# Mutating a nanobody against a Spirosoma LytTr protein

The target was a LytTr DNA-binding domain-containing protein from Spirosoma.

Target sequence, possibly a single domain: MITQAEEGAQLLIPAYRHIQDTQLITRLEGRGNYTAVFLKDKTYPLIVSRTLKFFEDQLTDFIRINKSTMINPRYINKVIKVDAKTVSLLLSDGVLKLTSRRRVADTLARLAN

Starting nanobody: QVQLQESGGGLVQAGGSLRLSCAASGNIPSNYIMGWYRQAPGKEREFVAGILRDGFTFYADSVKGRFTISRDNAKNTVYLQMNSLKPEDTAVYYCAVTSIGDPDETERVDYWGQGTQVTVSS

A model of the two together, with the target as the first chain:
């Protein structure tokens, strides 16, 4: 019996079978009852009728940096630290995302590994 | 039943601008995407821009930074502001309404408009 692992494993979302390797996900943007799932080398997101929380519970190696954004740390090109509570992440696709003030410490701790 | 009527197409010089409108009649469920697709001669219909009821927008890479999609929920109308137009933007532009999902799955689009021609001359 093959047990599906979460790291690099298929994410089981019935409507979106082409998400076969979660490491292809660069970031997720929550918008209430749905999540925009951005994939490596794809120009626009998949829109999934699941909350960001659904993904946060399954994608434990991803970092939730604010209320609406989870980041795959593999795609962070640069950490821009203006001060102790102002941290932005520049992603490999050129997108800049601000870490919420209350999540800065956890985000930096997770990135130090 | 939803009916979609596009307007605003035409001929424009490269570097110019056009604004497309799509008026929808009928009930559009709140979980649906309104958007724009385009089809150039000899090519498959391709996604251009989408917008959700709450204002969340997303774009094909080829138009990002030049095109802006917006919507007026009270008028049931979606707009596409096209700036810095290039000859490769020449196509028939279609308004579309589809359930949340993969924008590339055009076979799952629930409603198409009739299309409006945009021609960008060099």
């Amino acid at each position: 019996m093959i047990t599906q692992a979460e790291e690099g494993a298929q994410l089981l979302i019935p409507a979106y079978r082409h998400i076969q390797d979660t490491q292809l996900i660069t970031r997720l943007e929550g918008r209430g009852n749905y999540t925009a799932v951005f994939l490596k080398d794809k120009t626009y997101p998949l829109i999934v009728s699941r909350t960001l929380k659904f993904f946060e519970d399954q994608l434990t190696d991803f970092i939730r940096i604010n209320k609406s954004t989870m980041i795959n740390p593999r795609y962070i090109n640069k950490v821009i630290k203006v001060d102790a509570k102002t941290v932005s992440l520049l992603l490999s696709d050129g997108v800049l995302k601000l870490t919420s003030r209350r999540r800065v410490a956890d985000t930096l701790a997770r990135l130090a590994n | 039943q939803v009916q979609l009527q596009e307007s605003g197409g035409g001929l424009v010089q490269a570097g110019g601008s056009l604004r497309l409108s799509c008026a929808a009649s009928g009930n559009i469920p709140s979980n649906y995407i309104m958007g724009w697709y385009r089809q150039a001669p000899g090519k498959e219909r391709e996604f251009v821009a989408g917008i959700l009821r709450d204002g969340f927008t997303f774009y094909a890479d080829s138009v990002k930074g030049r095109f802006t999609i917006s919507r007026d929920n009270a008028k049931n109308t979606v707009y596409l502001q096209m700036n810095s137009l290039k000859p490769e933007d020449t196509a028939v532009y279609y308004c579309a309404v589809t359930s949340i999902g993969d924008p590339d799955e055009t076979e799952r689009v629930d409603y198409w408009g009739q299309g409006t021609q945009v021609t960008v001359s060099s």

All structures and outcomes here were computed by comparing predicted interfaces, and none was measured.

## D to G at position 104

The binder's D104 (numbered sequentially along the chain) sat in CDR3, where it formed a salt bridge with target K42 and both packed against and hydrogen-bonded to target Y44. Glycine was flagged for a possible gain in predicted affinity, and this candidate became the reference, the design to build on and beat.

G104 only grazed target Y44. Elsewhere, binder D54 lost its salt bridge to target R31, while new hydrogen bonds reached target R31 and T43. Shedding a charge or loosening the loop may have let the binder settle differently.

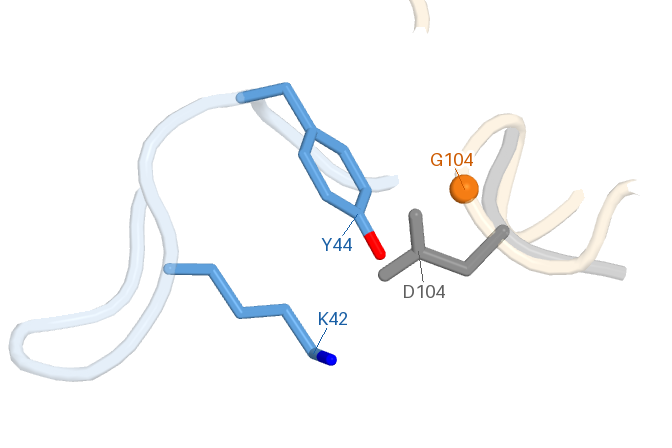
D to G at position 104 beside target K42 and Y44, with the old side chain gray, the new residue orange and the target blue. Each close-up shows one of several predicted models, with close polar atoms joined by dashes; the text counts only contacts that most of the models share.

## S to R at position 30, L to V at 52, F to P at 56, G to D at 101

Binder S30 brushed target Y34, L52 packed against it, and F56 spread across target R31, Y34, T35, A36 and I47. Binder G101 hydrogen-bonded through its backbone to target Y16 and I47. The predicted verdict was an impaired binder, so the reference stayed.

The nanobody adopted a different pose. D101 kept the backbone bond to target I47, but P56 reached only target R31 and Y34. Losing the aromatic ring may have hurt, though no mutation was isolated.

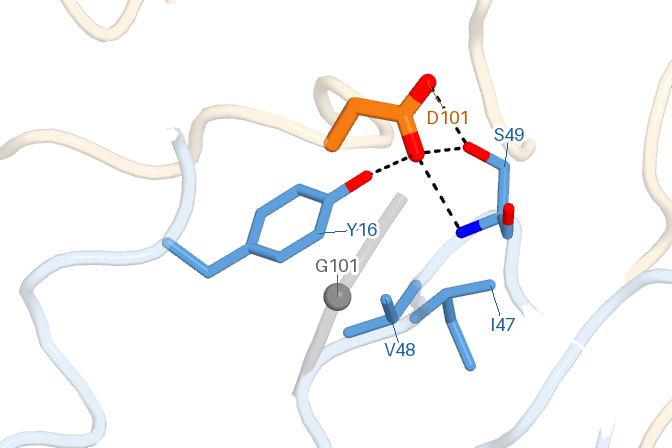
G to D at position 101 near target Y16, I47, V48 and S49, with the earlier binder overlaid on the candidate's pose.

## I to F at position 100

In CDR3, I100 lay against target Y34, I47 and S49. For the phenylalanine variant, modelled binding improved, and it became the reference.

F100 packed against target Y34 and I47. Binder I33 also met target I47, and binder D54 recovered its salt bridge to target R31 and hydrogen bond to Y34, although the hydrogen bonds gained earlier disappeared. A broad ring plausibly suited this aromatic and aliphatic patch.

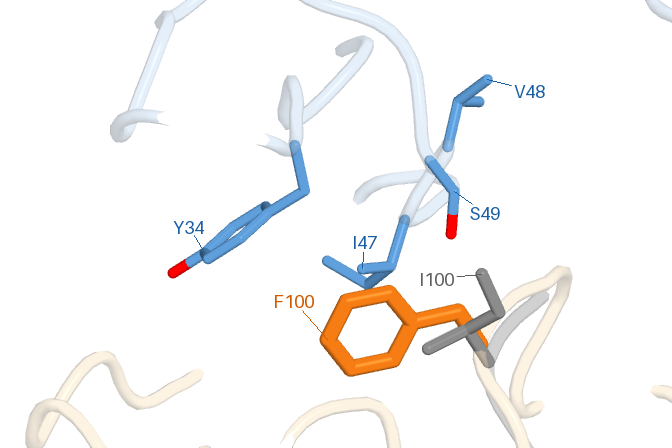
I to F at position 100, with target Y34, I47, V48 and S49.

## S to R at position 99

The neighbouring CDR3 residue, S99, had no stable contact with the target. Carrying arginine, the binder was unchanged in predicted binding, and the mutation was set aside. R99 found no lasting partner either, which probably explains why the added charge mattered so little.

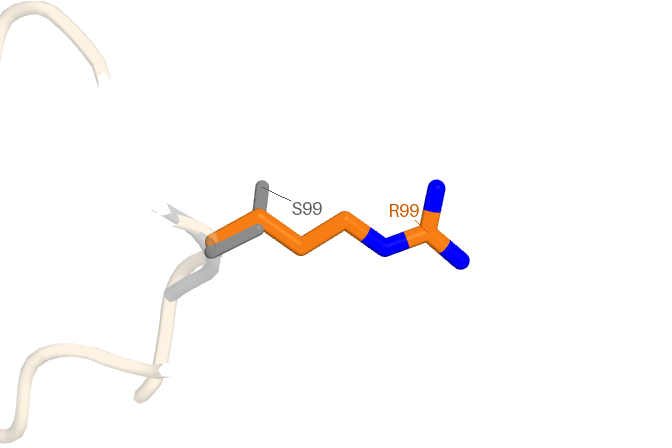
S to R at position 99, with no target residue close enough to draw.

## Y to W at position 59

Y59 in CDR2 hydrogen-bonded to target T43 through its backbone. Predicted binding held with tryptophan, and the reference was retained. W59 made the same bond, as might be expected of a contact that did not use the side chain.

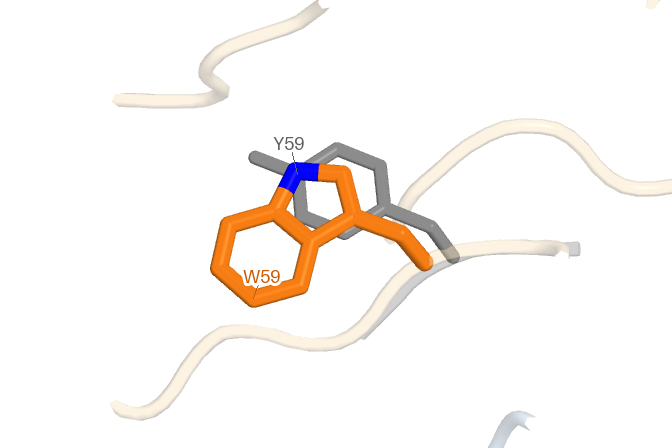
Y to W at position 59, shown without target residues.

## Y to R at position 32, L to I at 52, S to R at 99, R to L at 108

Of these binder residues, only L52 in CDR2 steadily touched the target, at Y34 and I47. The combination registered as a possible gain in computed affinity and became the reference, with all four mutations carried forward.

I52 touched the same pair, while R32 in CDR1 and R99 and L108 in CDR3 made no steady contact. Isoleucine's branching may have fitted better, but the contacts did not explain the gain or single out a mutation.

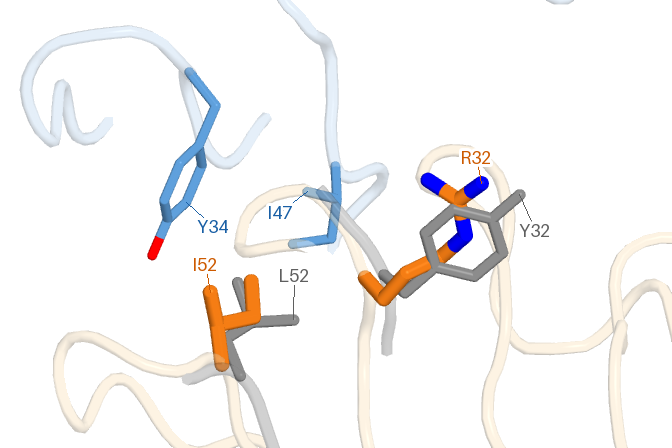
L to I at position 52 and Y to R at position 32, with target Y34 and I47.

## F to A at position 56, Y to L at 59, F to V at 100, D to L at 102

Binder F56 and F100 shared target Y34 and I47, with F56 also covering R31, A36 and P45. Binder Y59 skimmed target T43 and Y44, and D102 paired with target K42 while resting on L46. The modelled verdict was a severely impaired binder, and the candidate was dropped.

It could not be placed reliably on the target. Removing two interface rings and a salt bridge together probably took away too much support.

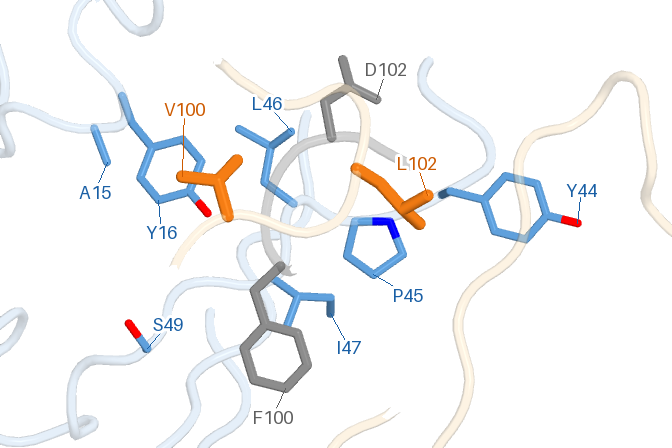
F to V at position 100 and D to L at position 102, with target residues including Y16, Y44, L46 and I47.

## F to L at position 100

The ring of binder F100 spanned target Y34 and I47. For the leucine variant, predicted binding deteriorated, so phenylalanine stayed. L100 kept target I47 but lost Y34, suggesting that hydrophobic character alone could not replace the ring's reach and flat face.

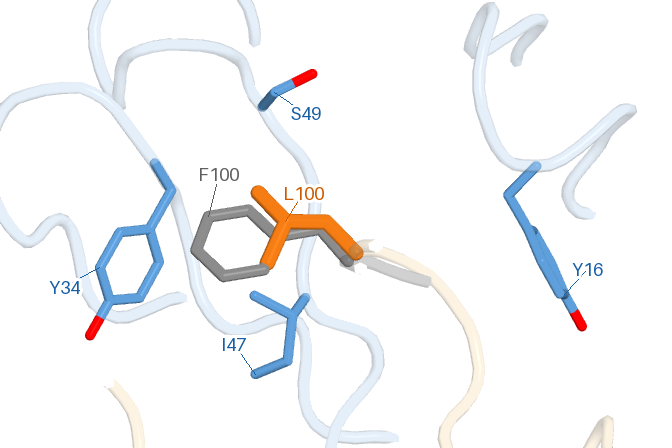
F to L at position 100, with target Y16, Y34, I47 and S49.

## T to S at position 98

T98 in CDR3 made no persistent target contact. With serine, the binder matched the reference in expected binding and did not replace it. S98 also stayed out of the interface, so the missing methyl group apparently contributed little.

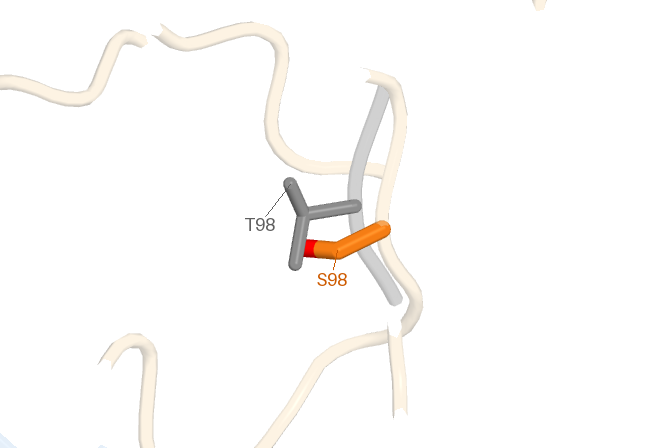
T to S at position 98, with no target residue in drawing range.

## E to G at position 107

Further along CDR3, E107 also lacked a steady partner on the target. Computed binding held with glycine, and the reference stood. G107 gained no contact, and the interface seemed indifferent to losing this acidic side chain.

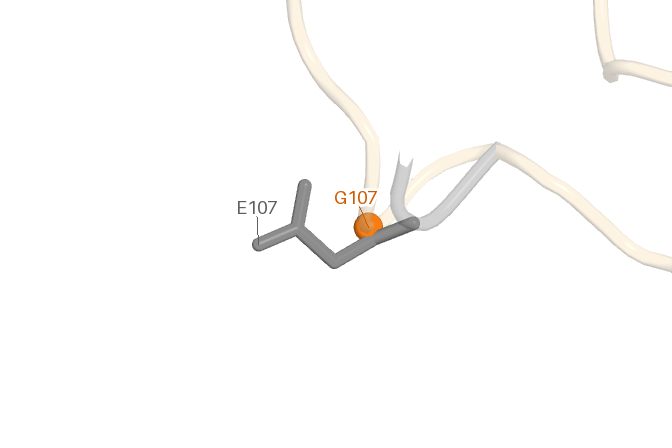
E to G at position 107, with only the binder drawn.

## F to I at position 100

This mutation restored the starting residue in place of binder F100, which lay against target Y34 and I47. It was flagged for a possible loss of predicted affinity and was not kept.

I100 still touched both and added target V48. However, binder I52 lost target I47, and binder D54 lost its bonds to target R31 and Y34. This largely mirrored the forward mutation, suggesting that the ring helped position CDR2 against the target.

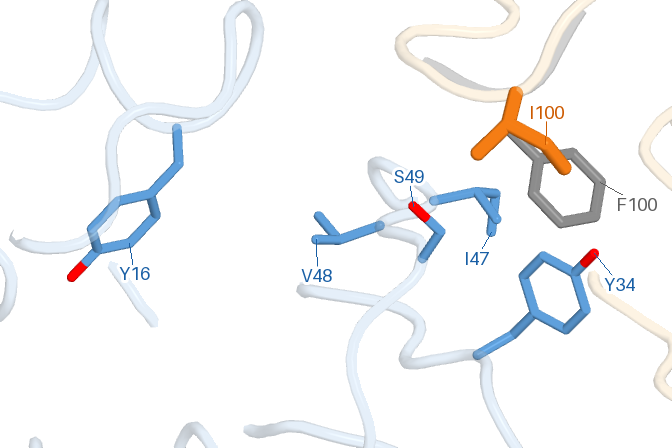
F to I at position 100, with target Y16, Y34, I47, V48 and S49.

## F to N at position 58

F58 in CDR2 rested on target Y44, P45 and I47. The prediction was a greatly impaired binder, and F58 was retained.

No trustworthy pose emerged for the candidate. A small polar amide is a poor substitute for a ring on such a hydrophobic surface, and so large an effect from one mutation pointed to F58 as an anchor.

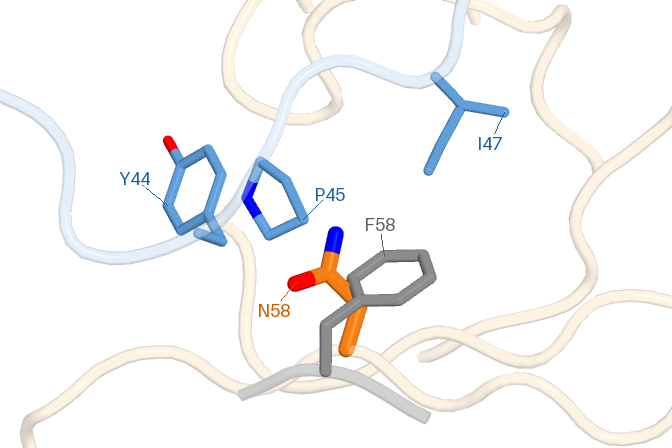
F to N at position 58, with target Y44, P45 and I47.

## G to N at position 104

In the current reference, the backbone of binder G104 hydrogen-bonded to target Y44. For the asparagine variant, modelled binding was essentially unchanged, and glycine stayed. N104 packed against that tyrosine instead, perhaps an even trade for the hydrogen bond.

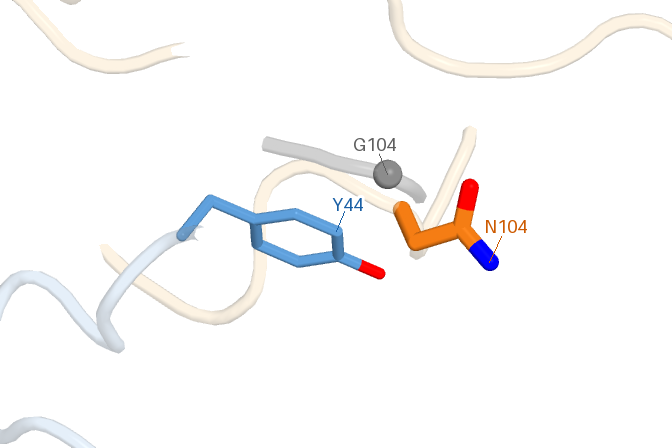
G to N at position 104, beside target Y44.

## I to K at position 52, D to W at 54, F to D at 56, F to V at 100

All four binder residues touched target Y34. I52, F56 and F100 also met target I47, while D54 formed the salt bridge with target R31. Carrying these mutations, the binder fell far below the reference in predicted binding and was discarded.

Its placement was too uncertain to assign contacts. Putting charges into a hydrophobic cluster while removing a salt bridge was a likely cause, though the effects could not be separated.

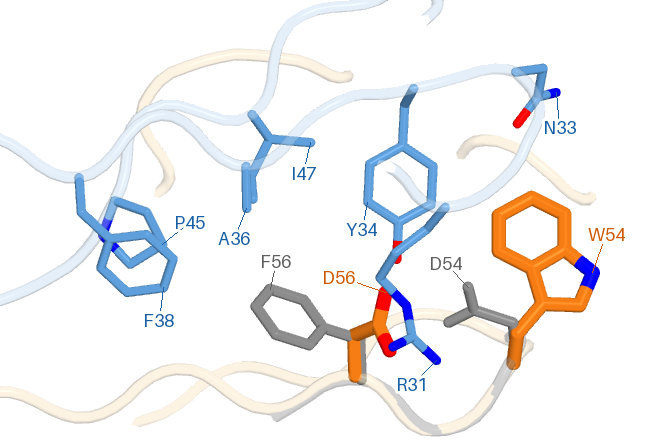
F to D at position 56 and D to W at position 54, overlaid on the reference pose near target R31, Y34, A36 and I47.

## F to P at position 58

Here proline replaced the binder ring that covered target Y44, P45 and I47. Predicted binding worsened, and the reference was kept. P58 made only glancing contact with target P45. Although nonpolar, proline was probably too compact to cover the patch, and it may also have strained the backbone.

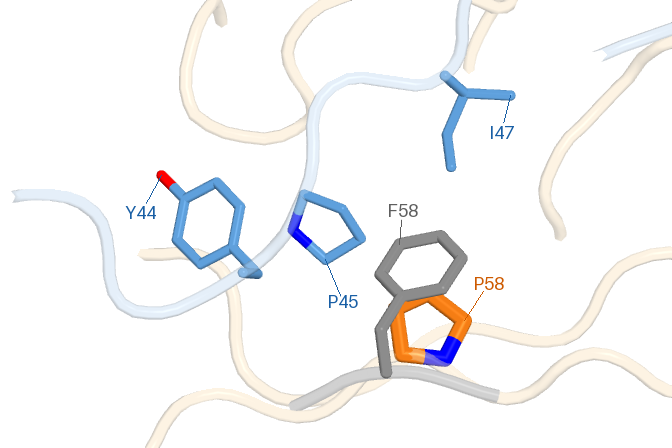
F to P at position 58, with target Y44, P45 and I47.

## G to F at position 104

Binder G104 engaged target Y44 through a backbone hydrogen bond. Phenylalanine drew a flag for a possible loss of modelled affinity and was not adopted.

F104 packed against target Y44, but nearby binder D102 lost its salt bridge to target K42. The bulky ring may have shifted the loop, costing more than its own contact returned.

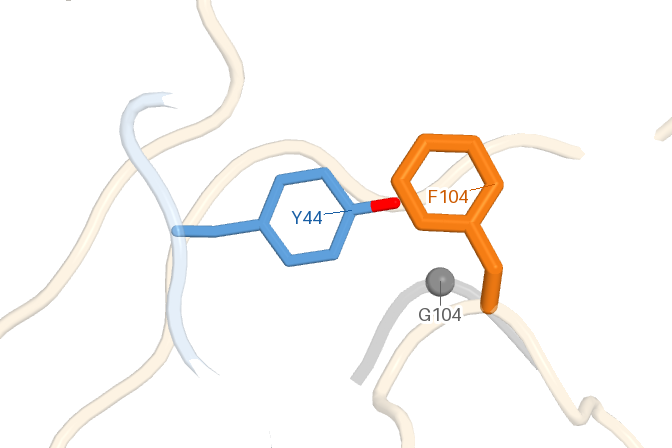
G to F at position 104, beside target Y44.

## G to S at position 104

This candidate added a small polar side chain where binder G104 hydrogen-bonded to target Y44. The computed verdict was an equivalent binder, so glycine remained. Like asparagine, S104 packed against the tyrosine, consistent with a site that accepted modest, uncharged residues.

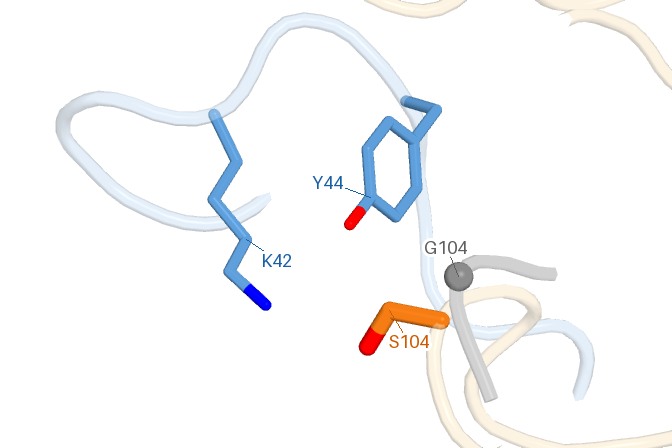
G to S at position 104, with target K42 and Y44.

## F to L at position 56, Y to S at 59, F to A at 100, G to A at 101

Binder F56 and F100 both pressed on target Y34 and I47, Y59 lightly touched target T43 and Y44, and G101 bonded backbone to backbone with target I47. For this variant, expected binding deteriorated sharply, and the reference stood.

The model gave no dependable pose. Shrinking both phenylalanines probably weakened the packing, and alanine at 101 may have disturbed the backbone pairing, but neither idea was tested separately.

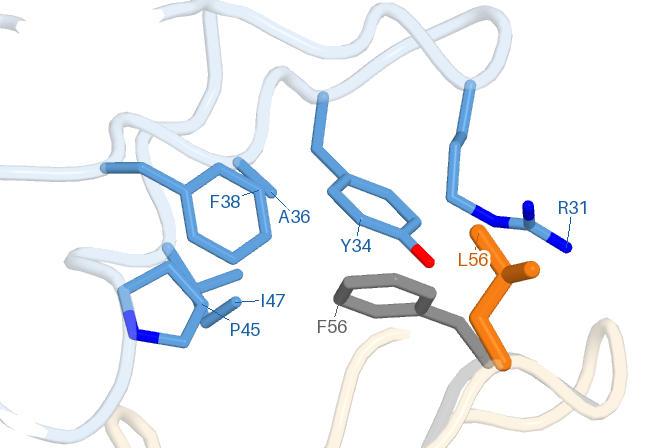
F to L at position 56, overlaid on the reference pose with target R31, Y34, A36, F38, P45 and I47.

## I to K at position 52, Y to I at 59, F to S at 100, G to P at 104

Binder I52 and F100 packed against target Y34 and I47, Y59 grazed target T43 and Y44, and G104 hydrogen-bonded to target Y44. With these mutations, the binder was predicted to bind far more poorly than the reference, and none was kept.

Again, no reliable complex emerged. Lysine and serine would bring polar groups to a hydrophobic patch, and proline would constrain CDR3, so several causes were plausible.

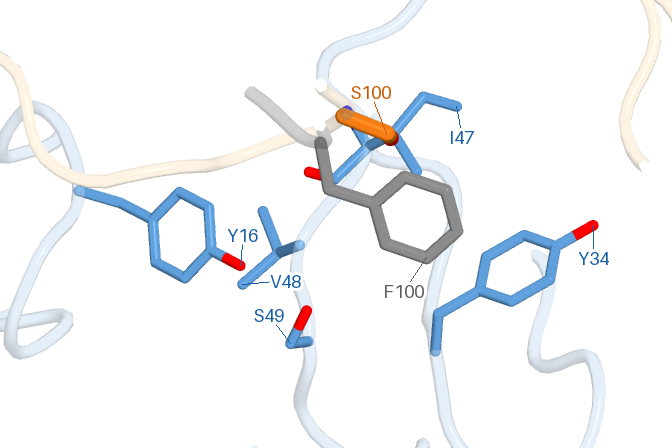
F to S at position 100, overlaid on the reference pose with target Y16, Y34, I47, V48 and S49.

## The mutations carried forward

The best design combined Y to R at position 32, L to I at 52, S to R at 99, I to F at 100, D to G at 104 and R to L at 108. Its predicted binding was far better than the starting nanobody's, and its interface was modelled with moderate confidence.

Final sequence: QVQLQESGGGLVQAGGSLRLSCAASGNIPSNRIMGWYRQAPGKEREFVAGIIRDGFTFYADSVKGRFTISRDNAKNTVYLQMNSLKPEDTAVYYCAVTRFGDPGETELVDYWGQGTQVTVSS

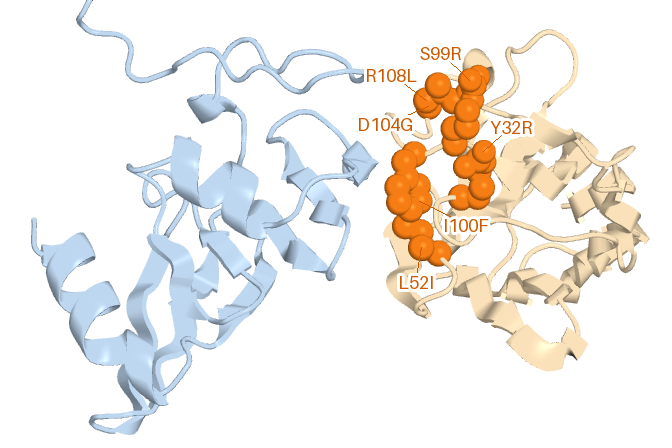
The whole final complex, with the target pale blue, the binder pale orange and side chains that differ from the start as orange spheres.

## What this target wants from a binder

The predictions favored hydrophobic, largely aromatic coverage of target Y34, Y44, P45 and I47. Single mutations supported phenylalanine at binder positions 58 and 100. Binder F56 and I52 packed in the same region, though they were only ever changed alongside other residues.

Around that core, the favored design paired binder D54 with target R31 and binder D102 with target K42, while binder G101 bonded to the backbone of target I47. Binder position 104 did best with a small, neutral residue: glycine, serine or asparagine.

The predictions argued against leucine or isoleucine at binder position 100, asparagine or proline at 58, aspartate or a bulky ring at 104, and stripping several core contacts at once. The single mutations at 59, 98, 99 and 107, whose side chains had little or no target contact, made little predicted difference.